Student: The target is gamma interferon inducible lysosomal thiol reductase from Polypedilum vanderplanki: MFLKFSLIFFLTFLKISEGILKVDIFLESECKSSKQFLQEQIKPNYEQIKGDVLLTFVPFGKSHSITNTSGIFFECQHGHFECHNNIFLSCALNLITESDLRTQFMICAMDYSTPLNHCASEVGLKIREVHECAESNDGIELQLENEKKTTPIIEMSGHVPTIVFNEIYDKNDDEKAFMNFLEIVKEKI

The starting minibinder has 66 residues: MKKYSVEEIAREAKRMKGKPLKKLEKHLELLKVIVEVAEEKGNEETKKLFKKYYEVFLELYEEKKK

What is the site like?

Tutor: The target presents the rings of His80, Phe81, His84, Phe88 and His131, a loop around Ser113, and charged residues including Glu30 and Arg128. The binder lays its second helix across them, with help from its first and third. Every structure and outcome here is a computed prediction, untested by experiment.

Student: Tell me what Glu8Arg/Glu12Met/Arg15Phe/Lys23Asp does to affinity.

Tutor: It lowers predicted affinity. Binder Arg15 and Lys23 lose their salt bridges to target Glu30, and position 8 leaves target His80. The binder adopts a different pose, with Arg8 reaching Glu30, and Met12 and Phe15 against target Thr114 and Pro115. These contacts apparently fail to compensate, so the start remains the working design.

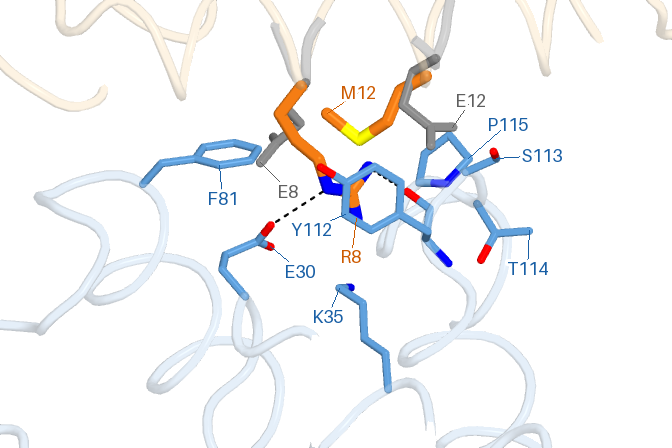
Glu8Arg/Glu12Met near target Glu30, Phe81 and Pro115, with the old binder overlaid on the new pose, old side chains gray, new ones orange and target residues blue. The close-ups each come from a single predicted structure, whose polar contacts are dashed; a bond that most other predictions lack is treated as absent in the text.

Student: Does Glu12Asp/Lys26Leu/Leu30Ala/Val37Ala impair binding?

Tutor: Yes, predicted binding is severely impaired, and no reliable pose emerges. Binder Lys26 hydrogen-bonds to the backbone of target Ala109, Asp111 and Thr114, which a leucine side chain cannot do. The alanines also remove bulk facing target Phe81, Phe88 and His131. Either loss could matter.

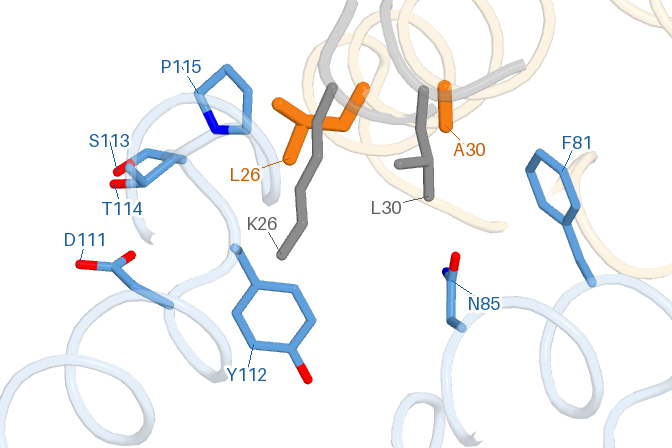
Lys26Leu/Leu30Ala beside target Phe81, Asp111 and Thr114.

Student: Label Leu31Ile/Glu40Lys as gain, loss or neutral.

Tutor: A large predicted loss, leaving the placement uncertain. Binder Leu31 rests on target Phe81, and Glu40 pairs with target Arg128. Lysine probably repels that arginine, while isoleucine's branching may fit the ring less well.

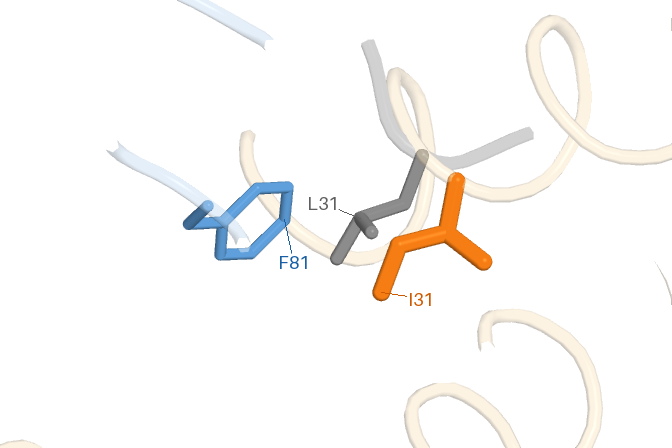
Leu31Ile beside target Phe81.

Student: Does Leu30Tyr make the binder less effective?

Tutor: No, it is predicted to bind more effectively, and becomes the working design. In the middle of helix 2, tyrosine keeps leucine's contacts with target Phe88, Leu116 and His131, gives up Phe81 and hydrogen-bonds to Asn85. This pocket seems to suit a ring with a polar tip. Meanwhile, binder Lys23 moves from target Glu30 to Ser113.

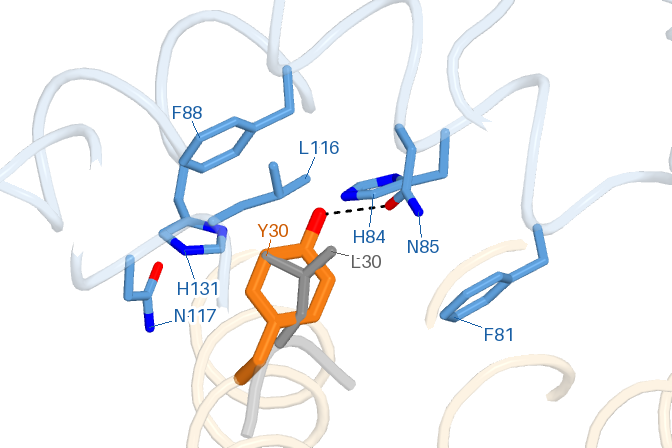
Leu30Tyr among target Asn85, Phe88, Leu116 and His131.

Student: Would Ile34Val/Ala38Ile give a stronger or weaker binder?

Tutor: Much weaker in the prediction, with no dependable pose. Binder Ile34 lies against target His84, while Ala38 only grazes target Glu135. Shrinking the first may loosen packing, and enlarging the second may crowd the glutamate.

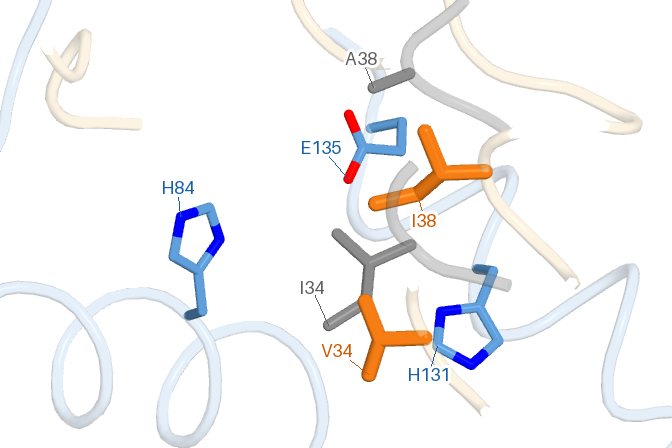
Ile34Val/Ala38Ile near target His84, His131 and Glu135.

Student: What does Lys2Phe/Glu12Asp/Val37Leu do to affinity?

Tutor: It raises computed affinity, and all three mutations carry forward. Binder Lys2 has no lasting contact, whereas Phe2 meets target His84. The shorter Asp12 hydrogen-bonds to the backbone of target His80 and Phe81. Leu37 keeps target His131 and exchanges Glu132 and Glu135 for Arg128. The pose also shifts, so no single mutation can take the credit.

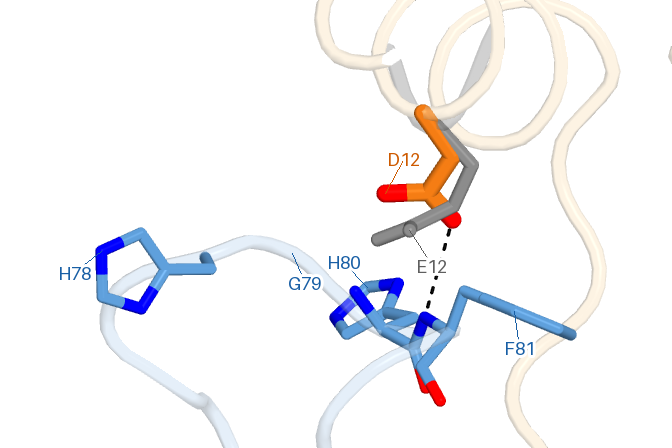
Glu12Asp near target Gly79, His80 and Phe81, with the old binder overlaid on the new pose.

Student: Does Glu29Asp/Phe50Trp impair binding?

Tutor: Yes, modelled binding falls sharply. Binder Asp29 retains target Pro115 and Asn117, while Trp50 retains target His84 and adds a hydrogen bond to Glu135. Binder His27 loses its hydrogen bond to target Glu30, but the contacts hardly explain so large a drop.

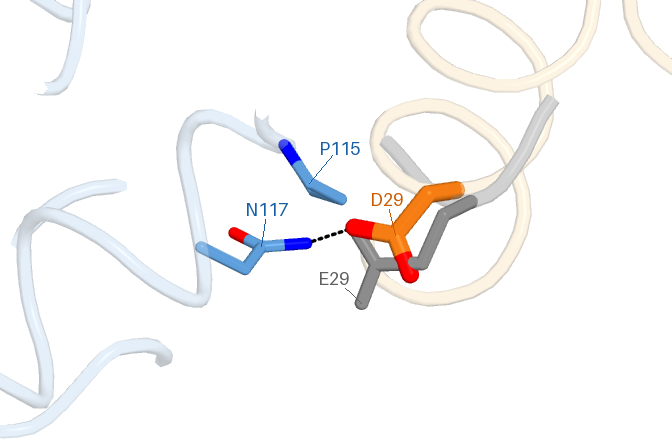
Glu29Asp beside target Pro115 and Asn117.

Student: Is Tyr30Arg a gain, a loss or neutral?

Tutor: A large computed loss, without a trustworthy pose. Binder Tyr30 now sits among target Phe81, Phe88, Leu116 and His131. Leucine and tyrosine can both occupy this largely hydrophobic pocket, whereas arginine's charge is probably costly to bury.

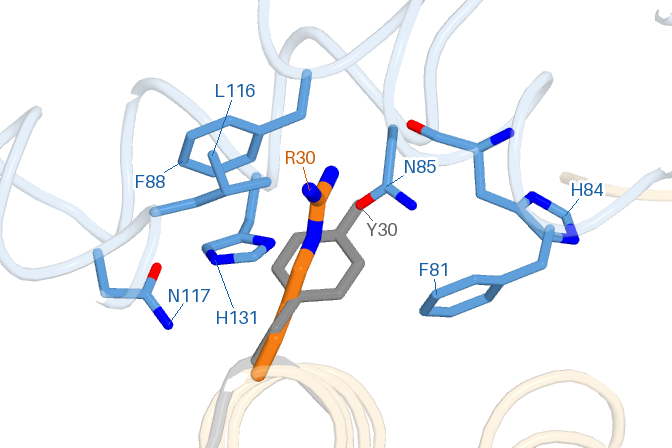
Tyr30Arg overlaid on the earlier pose, among target Phe81, Phe88, Leu116 and His131.

Student: Does Glu8Gln/His27Asp render the binder less effective?

Tutor: No, predicted binding improves, and this becomes the working design. Binder Gln8 stays against target His80. Asp27 stays against target Phe81, but replaces a hydrogen bond to target Glu30 with a close approach of like charges. That looks unfavorable, so the contacts leave this gain unexplained.

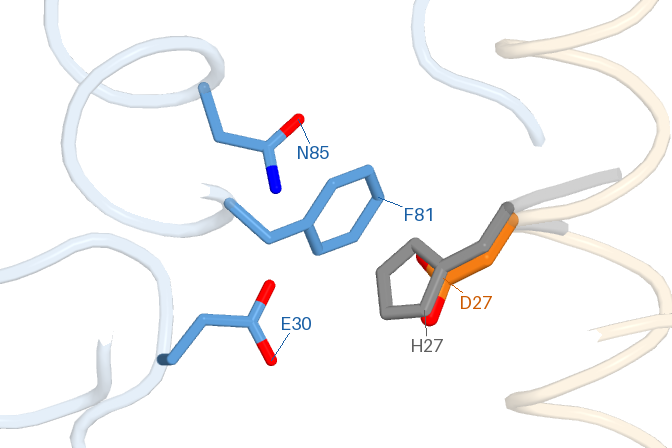
His27Asp near target Glu30, Phe81 and Asn85.

Student: Would you call Ile34Val/Ala38Ser/Asn43Leu stronger or weaker?

Tutor: Far weaker, as modelled. Binder Ile34 now leans on target His131, which the smaller valine only brushes. Positions 38 and 43 have no stable target contact before or after, so effects on the binder's own fold may contribute.

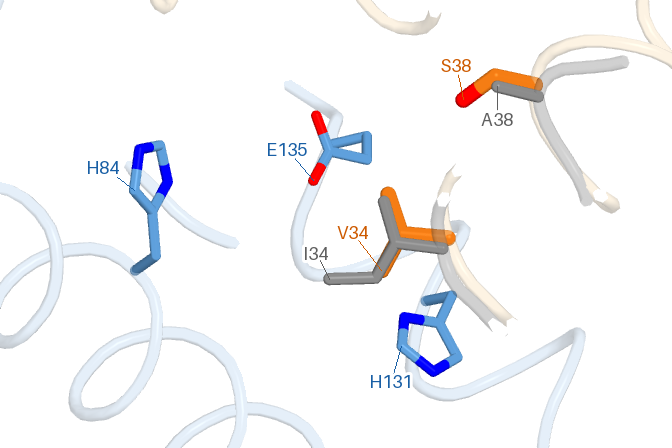
Ile34Val/Ala38Ser near target His84, His131 and Glu135.

Student: Tell me how Lys26Ala/Val33Asn/Lys41Tyr affects affinity.

Tutor: It greatly lowers expected affinity. Binder Ala26 still touches target Thr114 and Pro115, but lysine's hydrogen bonds to the loop backbone vanish. Asn33 adds a hydrogen bond to target Asn117, and Tyr41 trades a salt bridge with target Glu132 for hydrogen bonds to it and Arg128. These plausibly cannot replace an amine held by backbone carbonyls.

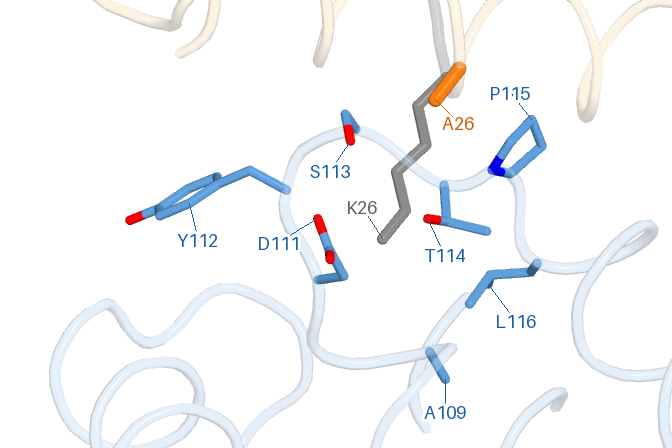
Lys26Ala beside target Ala109, Asp111, Thr114 and Pro115.

Student: Is binding impaired by Tyr4Pro/Asp27His/Thr46Ser/Tyr53Met?

Tutor: Yes, badly, according to the prediction, which finds no convincing pose. The binder loses the rings of Tyr4, against target His80, and Tyr53, against target Phe81. It also reverses part of an earlier favorable pair at position 27, while Thr46 scarcely reaches the target. Lost aromatic packing is one possible cause.

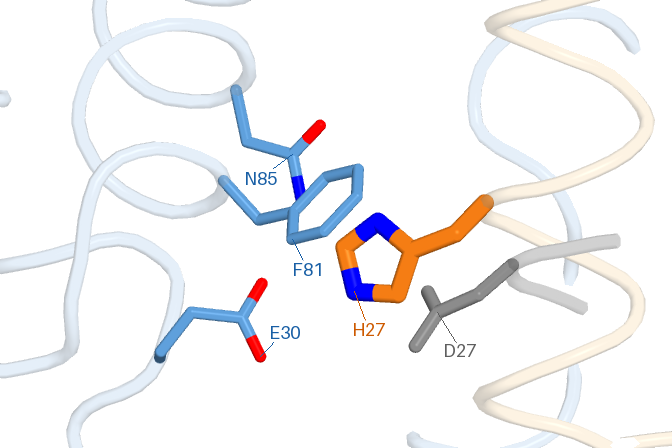
Asp27His near target Glu30, Phe81 and Asn85.

Student: How would you label Asp12Asn/Lys19Glu/Ile34Val/Phe57Met: gain, loss or neutral?

Tutor: A predicted gain, and all four mutations join the working design. In the binder's loop, Glu19 forms a salt bridge with target Lys32, where lysine has no steady partner. Asn12 gives up its backbone hydrogen bonds but stays on target Phe81, while binder Gln8 and Arg11 gain bonds to the backbone of target His80 and Gln77. Val34 and Met57 make lighter contact than their predecessors. The new charge pair may help, and valine at 34 is evidently tolerable in this combination.

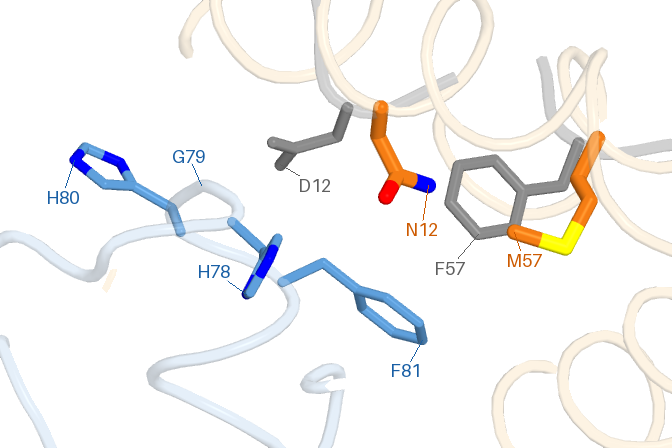
Asp12Asn/Phe57Met near target Gly79, His80 and Phe81.

Student: Does Phe2Leu/Asp27Asn/Glu29Arg/Phe50Leu make binding less effective?

Tutor: Yes, far less effective in the computation, with the pose unresolved. Binder Phe2 covers target Cys83, His84 and Ile87, and Phe50 also meets His84, so leucines may leave that patch poorly covered. The charge changes beside target Glu30 and Pro115 could also contribute.

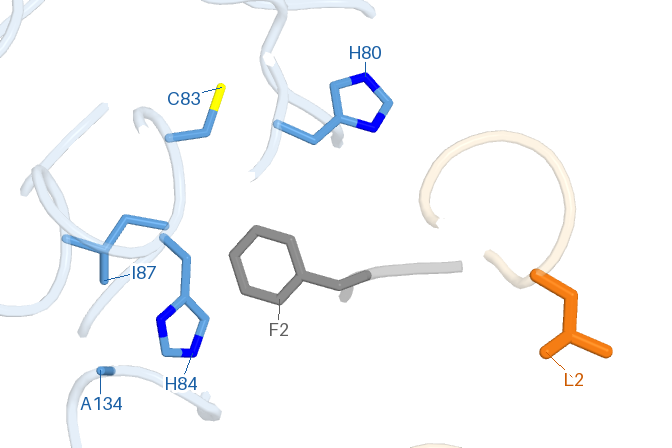
Phe2Leu overlaid on the earlier pose, near target Cys83, His84 and Ile87.

Student: With Arg11Met/Arg15Ala/Glu40Ser/Phe50Leu, is the binder stronger or weaker?

Tutor: It is predicted to be much weaker, and cannot be placed reliably. The mutations remove the side chains that bond to the backbone of target Gln77 and His78, pair with Glu30 and Arg128, and set a ring against His84. Their separate costs are unknown.

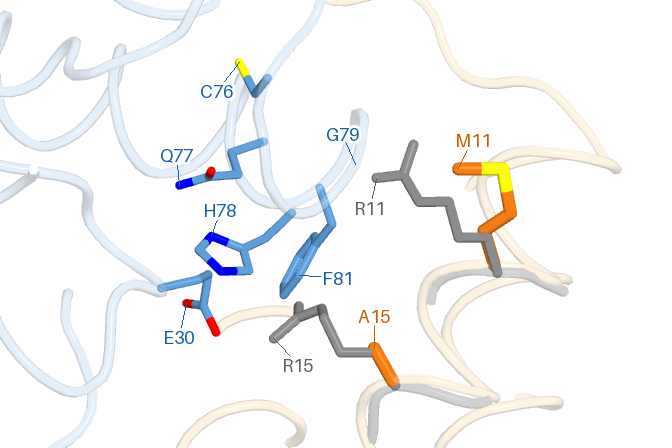
Arg11Met/Arg15Ala overlaid on the earlier pose, near target Glu30, Gln77 and His78.

Student: What happens to affinity with Met1Gly/Lys23Glu/Asn43Leu?

Tutor: Predicted affinity drops steeply, and no clear pose remains. Binder Lys23 pairs with target Glu30 and touches Tyr112, so glutamate probably brings repulsion. Binder Met1 only skims target Phe73 and Ile140, and Asn43 has no steady contact, though changing it could disturb the binder's loop.

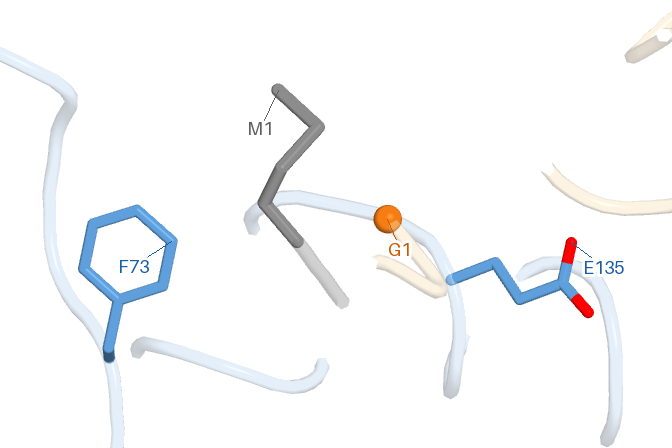
Met1Gly overlaid on the earlier pose, near target Phe73 and Glu135.

Student: Classify Lys3Arg/Lys26Glu/Leu31Ala/Leu37Met as gain, loss or neutral.

Tutor: A large modelled loss, with no credible pose. Glutamate at binder position 26 cannot donate lysine's hydrogen bonds to the target loop, and Ala31 offers target Phe81 little surface. Those seem likelier causes than the milder swaps at position 3, beside target Phe73, and 37, beside Arg128 and His131.

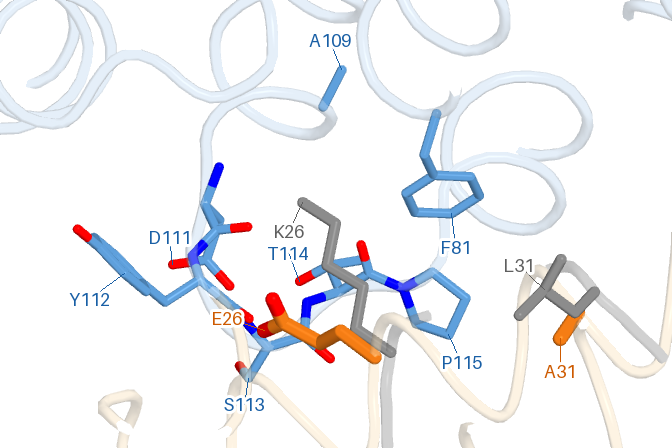
Lys26Glu/Leu31Ala overlaid on the earlier pose, near target Phe81, Ala109, Asp111 and Thr114.

Student: Which design is best overall?

Tutor: The one carrying Lys2Phe/Glu8Gln/Glu12Asn/Lys19Glu/His27Asp/Leu30Tyr/Ile34Val/Val37Leu/Phe57Met. It is predicted to bind far better than the start, with a confidently modelled interface.

Its sequence is: MFKYSVEQIARNAKRMKGEPLKKLEKDLEYLKVVVELAEEKGNEETKKLFKKYYEVMLELYEEKKK

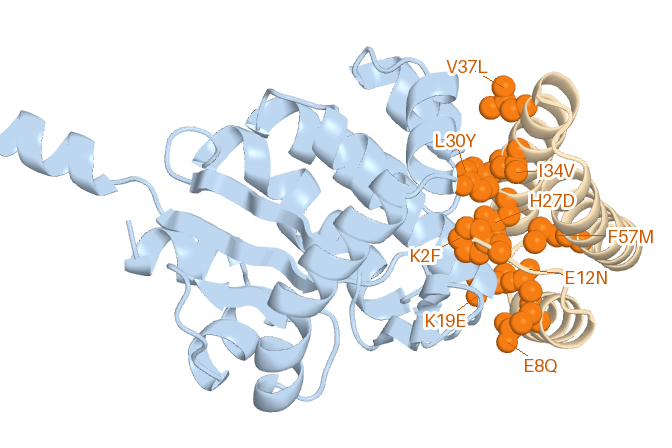
The final complex, with the target pale blue, the binder pale orange and side chains that differ from the start as orange spheres.

Student: What does this target want from a binder?

Tutor: The predictions most directly favor tyrosine at binder position 30, filling the pocket of target Phe81, Phe88, Leu116 and His131 and, in the final pose, hydrogen-bonding to His84.

The remaining lessons come from combined mutations and are less certain. The predictions favor binder Lys26 donating hydrogen bonds to the target loop, aromatic Phe2 and Phe50 against target His84, and bulky Leu31 and Tyr53 against target Phe81. Around that core they favor complementary charges: binder Arg15 and Lys23 for target Glu30, Glu19 for target Lys32, and Glu40 for target Arg128. They disfavor arginine in the central pocket, replacing Lys26, shrinking those hydrophobic side chains, and breaking those charge pairs.